Engineer: The target is a FeoA-like domain-containing ferrous iron transporter protein from Corynebacterium: MPHSPTTFGAQSSVGPLSDAPIGSPLTVAATSAPGLTRRLAELGIRPGVTVTVIQHTSGGGRVIDTGSARYAIDHRTLTRIEVHHHD

The starting binder is a nanobody: QVQLVESGGGLVQAGGSLRLSCTASGRTLSTYNVAWFRQAPGKEREFLATVTPRGGKTYYMDSVKGRFTISRDKGKNTVYLQMDSLKPEDTAVYYCTAWRSSSSYKQYWGQGTQVTVSS

The predicted pose of the binder on its target:
């Protein structure tokens, strides 16, 4: 679903969370997908929030720290979360 | 290519302090994100802290906030982890890692340094 190139940080500061290196602090830019946006917002993953990638999981998933909780998120969902780098 | 070396580990009594260093060879770290992780035997690798490029922002796990401080050397190629009020549960191998926000996502890791906190 992303319109942007899959390369994180290449053309802009926006890219999919699925490409973020472990340890990265990132600001959520968009969570565009029907039904998914509401579920993510309930977890605290919504535009303007800073999250940190704290662990990689199998299959391309990641554990994301929202400051209040940690969530394991599958690869496909991560491709639908756009984030800004802190540079 | 960046090679990272951690140093400053060792044996320390509970309540003590250590400063770990992450030193790059061949390049400055000033344009890299640098993070510290640790891993105790039989446990998952645990994120501790990140500093973003060029005197940038710092981020800490709540479990170490207030006790650990990540910082950059003014000179160029070293990042520190100051660890205060150490506890036996801080015993682990500590690793640094570095990456740029470039399209390559090449992420470099050190070999680790052992920290042992005795009660």

How does it sit?

Analyst: Every structure and outcome here is computed, with no laboratory measurement behind it. Numbering is sequential along each chain, without an antibody scheme. Binder framework residues Phe37, Phe47, Met61 and Trp109 cover target Ile22, Gly23, Thr52 and Ile54. CDR2 meets target Pro25 and His86, while CDR3 lies over target Asp19 and Pro21 and reaches the chain end at Asp87. Each trial mutates the running best binder, and only improvements carry forward.

Engineer: The first trial is Gly55Pro/Trp99Tyr/Ser102Arg. In CDR2, Gly55 has no stable contact. In CDR3, Trp99 covers target Pro21, Gly23 and Ser24, hydrogen bonding to the last, and Ser102 grazes target Phe8. What happens?

Analyst: Predicted affinity decreases sharply, and no reliable binding mode emerges. Tyrosine may cover less than tryptophan, or proline may strain the loop.

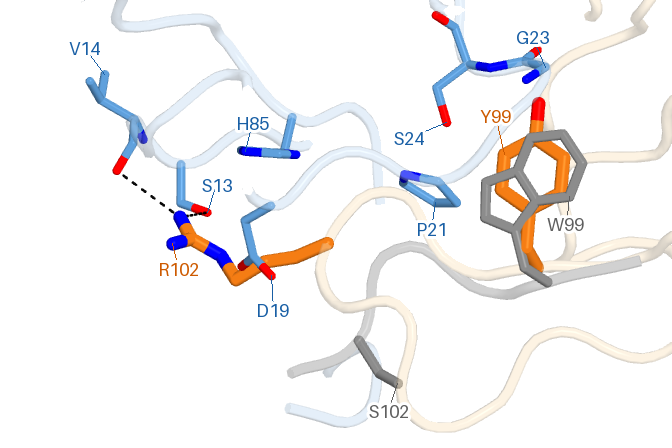
Trp99Tyr and Ser102Arg near target Pro21, Ser24 and His85, with old side chains gray, new ones orange and target residues blue. Here and below, any dashes link polar atoms that lie close in one sampled model; the text goes by what most predictions agree on, which may be fewer bonds.

Engineer: What about Thr52Pro/Pro53Glu/Ser103Glu? The old residues only brush the target: Thr52 at Pro25 and His86, Pro53 at His86 and Asp87, and Ser103 at Phe8.

Analyst: This is expected to hurt badly, leaving the placement uncertain. Glu53 could repel target Asp87, and Pro52 could distort CDR2.

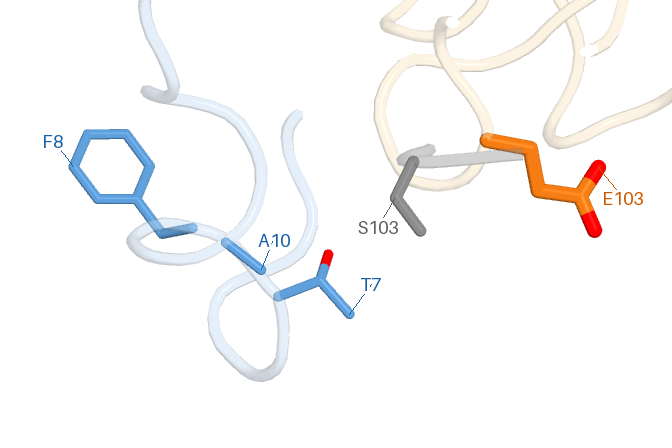
Ser103Glu with target Thr7, Phe8 and Ala10.

Engineer: And Tyr59Ser/Ser101Asp/Gln107Glu? Tyr59 rests on target Pro25 and Thr50, and Ser101 on target His85. Tyr59, Ser101 and Gln107 hydrogen bond to target His86, Asp87 and the Ile22 backbone, respectively.

Analyst: The modelled interaction gets much weaker, with no trustworthy pose. Plausible causes include losing the aromatic ring and placing an acid beside target Asp87.

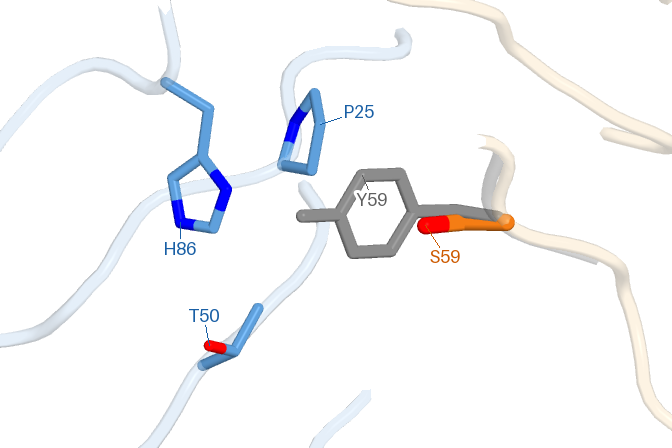
Tyr59Ser, overlaid on the earlier pose, with target Pro25, Thr50 and His86.

Engineer: How does Pro53Arg/Tyr105Phe fare? Pro53 skims target His86 and Asp87, and Tyr105 lies against target Asp19 and Pro21.

Analyst: Predicted affinity increases, making this the running best. Arg53 forms a salt bridge with target Asp87, which binder Thr52 and Arg54 now also touch. Phe105 has no lasting contact. Charge pairing is the likeliest explanation, though neither mutation appears alone.

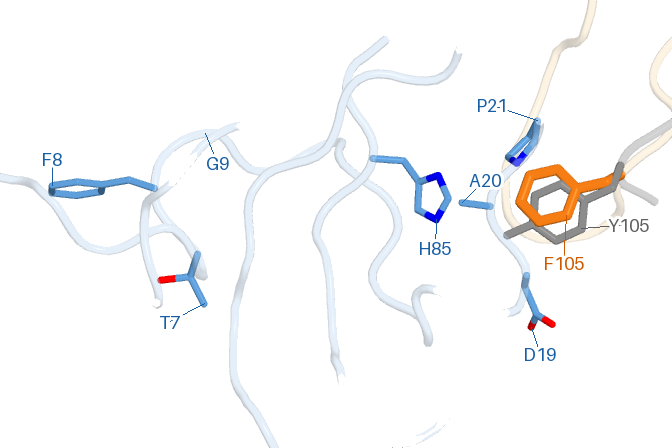
Tyr105Phe with target Asp19, Ala20 and Pro21.

Engineer: What of Arg54Ser/Arg100Ser/Ser103Arg? Arg54 leans on target Asp87, while the other two hold no stable contact.

Analyst: The modelled interaction gets weaker. Ser54 hardly reaches target Asp87, Ser100 stays unengaged, and Arg103 only grazes target Ser13, Val14 and His85. Binder Tyr59 loses its hydrogen bond. Removing positive charge near that aspartate probably contributes.

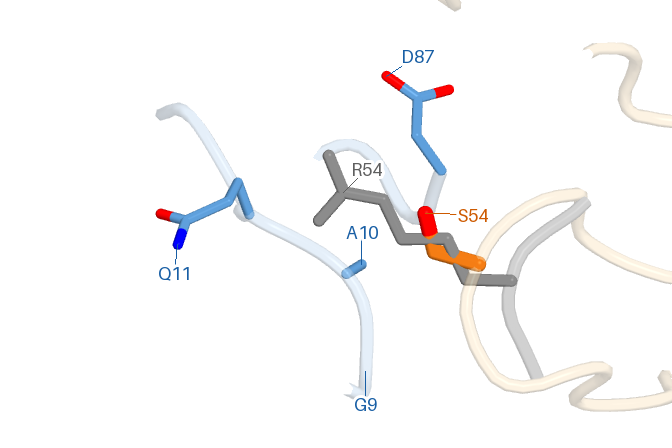
Arg54Ser with target Gln11 and Asp87.

Engineer: Take Thr52Ala/Arg54Trp/Gly55Thr. Thr52 and Arg54 sit against target Asp87, and Gly55 brushes it. What follows?

Analyst: A large drop in predicted affinity, without a dependable pose. Losing a hydroxyl and a positive charge may leave that carboxylate poorly partnered.

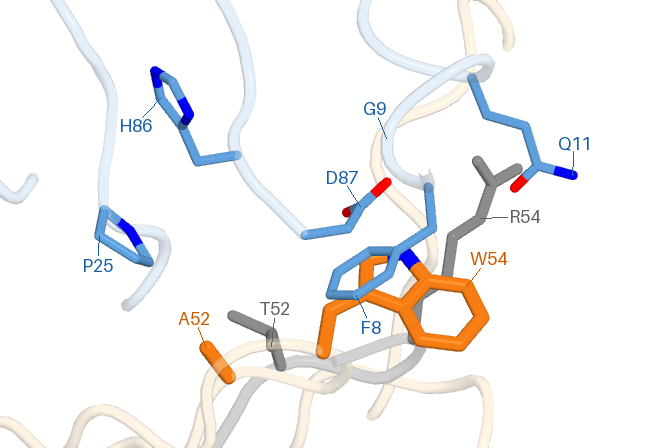
Arg54Trp and Thr52Ala with target Pro25, His86 and Asp87.

Engineer: And Arg54Tyr/Tyr59Ile/Gln107Arg? Arg54 touches target Asp87. Tyr59 meets target Pro25 and hydrogen bonds to His86, while Gln107 meets target Pro21 and bonds to the Ile22 backbone.

Analyst: These are expected to hurt. The binder shifts: Tyr54 disengages, Ile59 lies on target Pro25 and Thr52, and Arg107 keeps the backbone bond. The cost may come from releasing target His86 and Asp87.

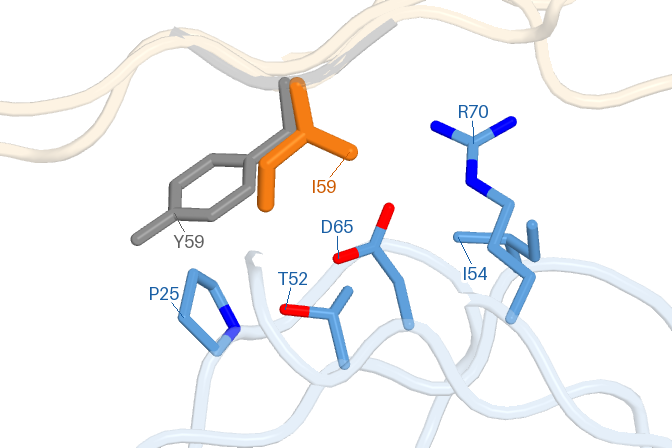
Tyr59Ile, with the old binder overlaid on the new pose, near target Pro25, Thr52 and Ile54.

Engineer: How about Thr52His/Arg54His/Gln107Ile? The first two adjoin target Asp87, and Gln107 hydrogen bonds to the target's Ile22 backbone.

Analyst: Predicted affinity falls steeply, and the complex has no clear arrangement. Mostly neutral histidine is probably a poor substitute for arginine here, and isoleucine's side chain cannot hydrogen bond.

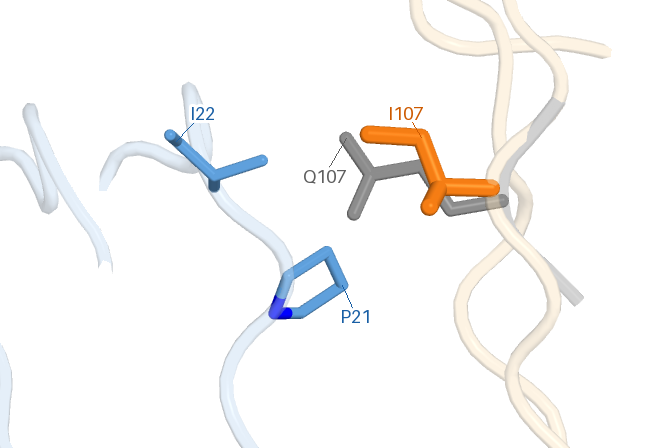
Gln107Ile, overlaid on the earlier pose, with target Pro21 and Ile22.

Engineer: What does Gly55His/Phe105Asn/Gln107Leu do? Gly55 skims target Asp87, Phe105 has no stable contact, and Gln107 holds target Pro21 and Ile22.

Analyst: It leaves the modelled interaction far weaker and the pose unresolved. Leucine also lacks glutamine's hydrogen bonding amide, although either accompanying mutation could disturb its own loop.

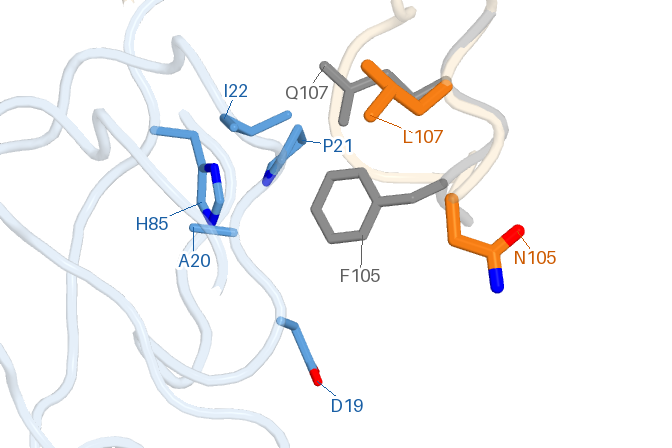
Gln107Leu and Phe105Asn, overlaid on the earlier pose, with target Asp19, Pro21 and Ile22.

Engineer: And Asn33Gln/Gly55Ala/Ser102Arg? Asn33 in CDR1 hydrogen bonds to target Asp87, which Gly55 brushes. Ser102 bonds to target Ser13 and touches His85.

Analyst: The modelled interaction gets stronger, so this becomes the running best. Gln33 bonds to the target's His86 backbone, and Arg102 lies along target Ser13 and His85. Ala55 forms a backbone-to-backbone hydrogen bond with target Asp87, which also gains a salt bridge from binder Arg54. Alanine may steady the turn, but the credit cannot be divided. Ser102Arg also appears in the first trial, so its company seems to matter.

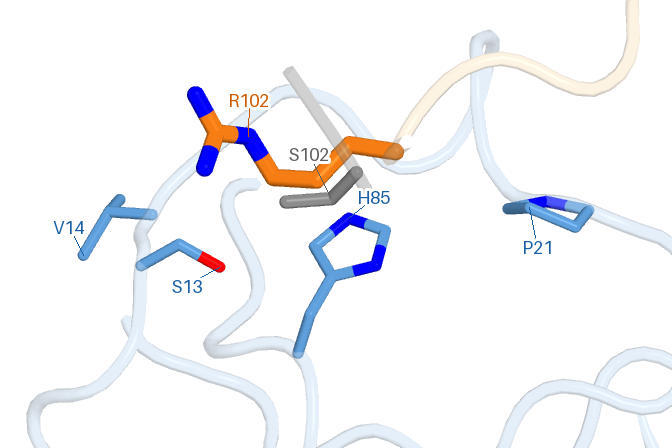
Ser102Arg with target Ser13, Val14 and His85.

Engineer: What about Gln33Asn/Trp99His/Ser103Tyr? Gln33 bonds to the target's His86 backbone, Trp99 covers target Pro21, Gly23 and Ser24, and Ser103 grazes target Asp19 and Pro21.

Analyst: This is expected to hurt greatly, and no convincing pose remains. As with tyrosine earlier, a smaller ring at binder position 99 may cover too little.

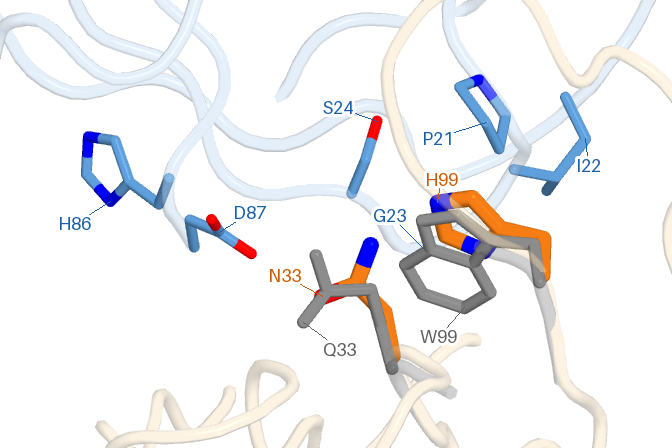
Trp99His and Gln33Asn, overlaid on the earlier pose, with target Pro21, Ser24 and His86.

Engineer: And Gln33Asn/Ser103Tyr/Lys106Gln? Gln33 and Ser103 start with those same contacts, and Lys106 has no stable one.

Analyst: Predicted affinity rises, and this takes over as the running best. Asn33 only skims target His86 and Asp87, and Gln106 stays unengaged. Tyr103 settles against target Asp19, and binder Arg102 gains a salt bridge to it, a likely source of the improvement. The shared mutations point to Trp99His as the previous trial's problem, though Lys106Gln also differs.

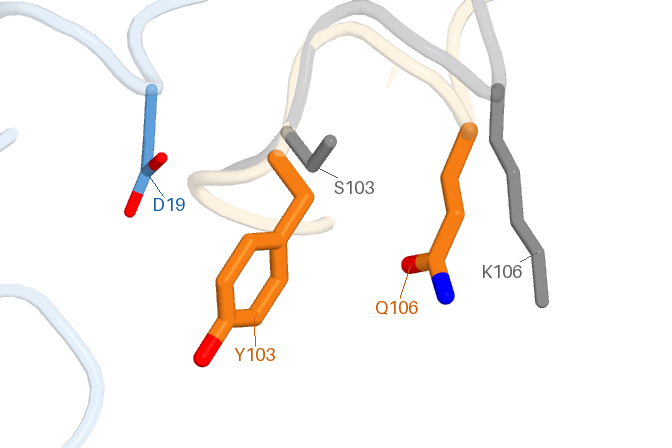
Ser103Tyr and Lys106Gln with target Asp19.

Engineer: How does Thr52Ser/Arg102Ser compare? Thr52 touches target His86 and Asp87. Besides its salt bridge, Arg102 bonds to the target's Val14 backbone and lies along Gly15 and His85.

Analyst: The modelled interaction becomes much weaker, and the binder shifts. Ser52 just grazes target Asp87, while Ser102 bonds to target His85. Binder Ser104 loses hydrogen bonds to target Asp19 and Arg62, and Ala55 loses its backbone bond. Shorter side chains probably loosen both loops.

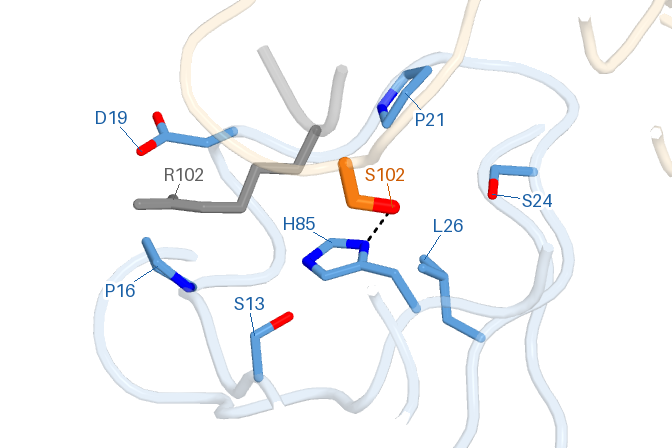
Arg102Ser with target Ser13, Asp19 and His85.

Engineer: What about Thr52Ser/Arg102Ser/Tyr103Ser? The first two start as just described, and Tyr103 rests on target Asp19.

Analyst: Predicted affinity is far below the running best. None of these serines holds a stable contact, and binder Ala55 again loses its bond. The shared pair already fares badly, so the tyrosine's contribution stays unclear.

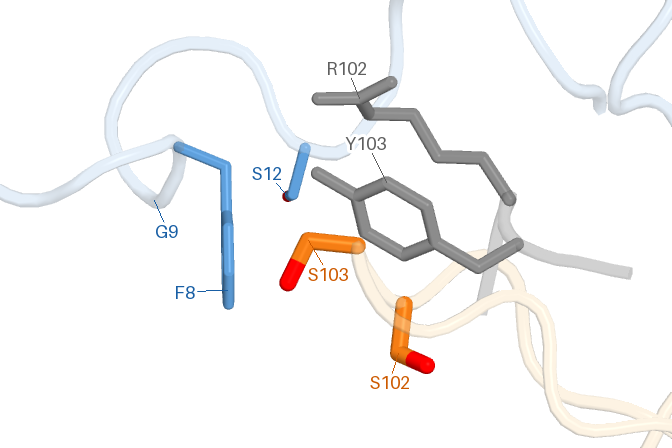
Arg102Ser and Tyr103Ser, with the old binder overlaid on the new pose, near target Phe8, Gly9 and Ser12.

Engineer: And Thr52Ser/Ala55Gly/Gln107Glu? Thr52 meets target His86 and Asp87, while Ala55 and Gln107 bond to the target's Asp87 and Ile22 backbones, respectively.

Analyst: Together they are expected to hurt considerably. The pose moves, and all three positions disengage. Glycine may loosen the turn, and glutamate cannot donate a hydrogen bond as glutamine can.

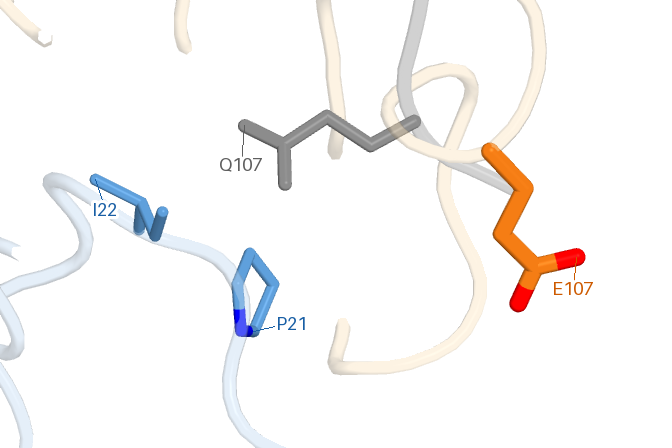
Gln107Glu with target Pro21 and Ile22.

Engineer: What comes of Thr52Phe/Ser104Gly? Thr52 adjoins target His86 and Asp87. Ser104 hydrogen bonds to target Arg62 and, backbone to backbone, to Asp19.

Analyst: Predicted affinity decreases greatly. Phe52 spreads across target Phe8, Pro25, His86 and Asp87, but binder Ala55 and Tyr59 lose their hydrogen bonds. Gly104 merely brushes target Asp19 and Pro21. The added surface apparently cannot repay the lost polar contacts.

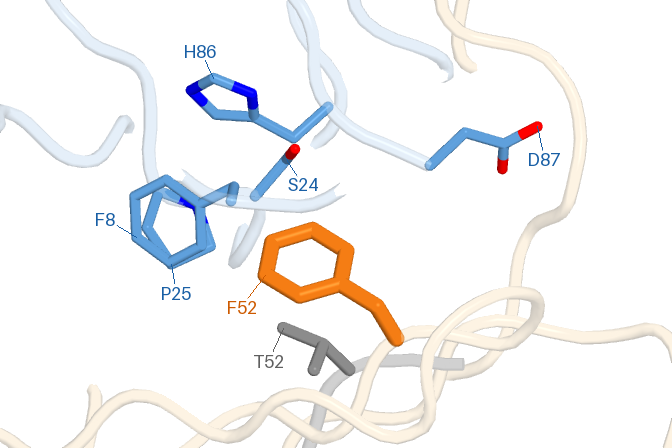
Thr52Phe with target Phe8, Pro25, His86 and Asp87.

Engineer: How about Asn33Tyr/Thr52Arg/Arg54Tyr? Asn33 skims target His86 and Asp87, Thr52 sits against both, and Arg54 forms a salt bridge with the aspartate.

Analyst: The modelled interaction gets far weaker, with no credible placement. Tyrosine cannot keep the salt bridge, and bulk at binder positions 33 and 52 may crowd the target's tail.

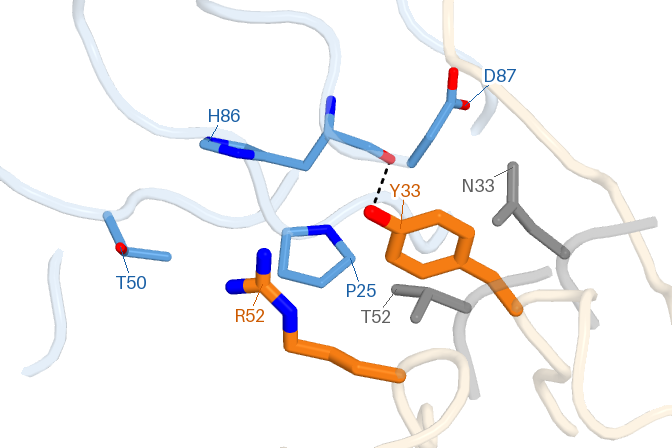
Thr52Arg and Asn33Tyr with target Pro25, His86 and Asp87.

Engineer: And Arg53Pro/Tyr103Arg/Phe105Tyr? Arg53 pairs with target Asp87, Tyr103 rests on target Asp19, and Phe105 has no stable contact.

Analyst: This is expected to hurt. The binder shifts and Tyr105 regains target Pro21, but Pro53 and Arg103 are unengaged. Binder Thr52, Arg54 and Ala55 also release target Asp87, suggesting that Arg53 helps hold CDR2 there.

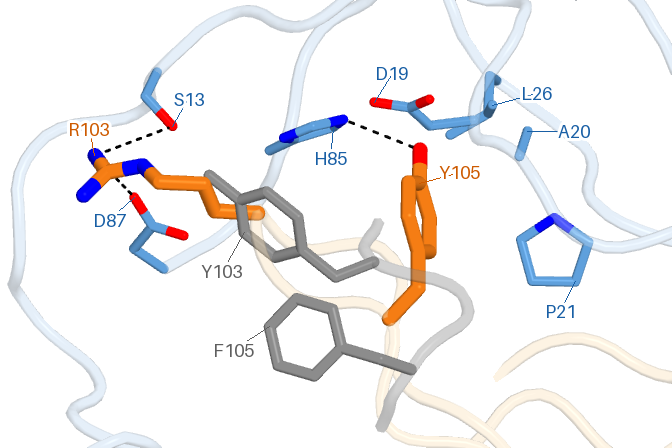
Tyr103Arg and Phe105Tyr, with the old binder overlaid on the new pose, near target Asp19, Pro21 and His85.

Engineer: Which design is best overall?

Analyst: The twelfth trial's, with a confidently modelled interface and far higher predicted affinity than the start. It carries Pro53Arg/Gly55Ala/Ser102Arg/Ser103Tyr/Tyr105Phe/Lys106Gln: QVQLVESGGGLVQAGGSLRLSCTASGRTLSTYNVAWFRQAPGKEREFLATVTRRAGKTYYMDSVKGRFTISRDKGKNTVYLQMDSLKPEDTAVYYCTAWRSRYSFQQYWGQGTQVTVSS

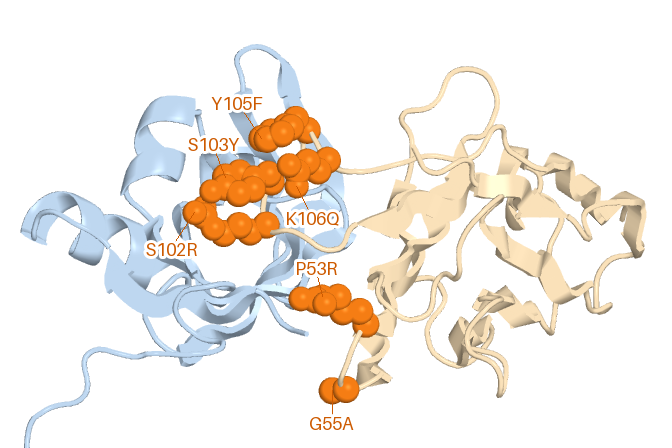
The whole final complex, target pale blue and binder pale orange, with side chains that differ from the start as orange spheres.

Engineer: What does this target want from a binder?

Analyst: The predictions favor arginines reaching its exposed aspartates. Target Asp87 takes binder Arg53 and Arg54, supported by Thr52 and the backbone of a small Ala55. Target Asp19 takes binder Arg102, Tyr103 and the Ser104 backbone, while the Ser104 side chain reaches target Arg62.

They also favor broad aromatic cover over the target's Pro21 to Pro25 stretch, from binder Phe37, Phe47, Trp99, Tyr59 and Trp109. Binder Thr50 and Gln107 supply hydrogen bonds to that stretch's backbone, and Tyr59 to target His86.

They disfavor acids near the aspartates, smaller rings at binder position 99, bulk at 55, acidic or hydrophobic residues at 107, and every tried replacement of Thr52 or Arg54. Since mutations always come in groups, each single-position preference remains an inference.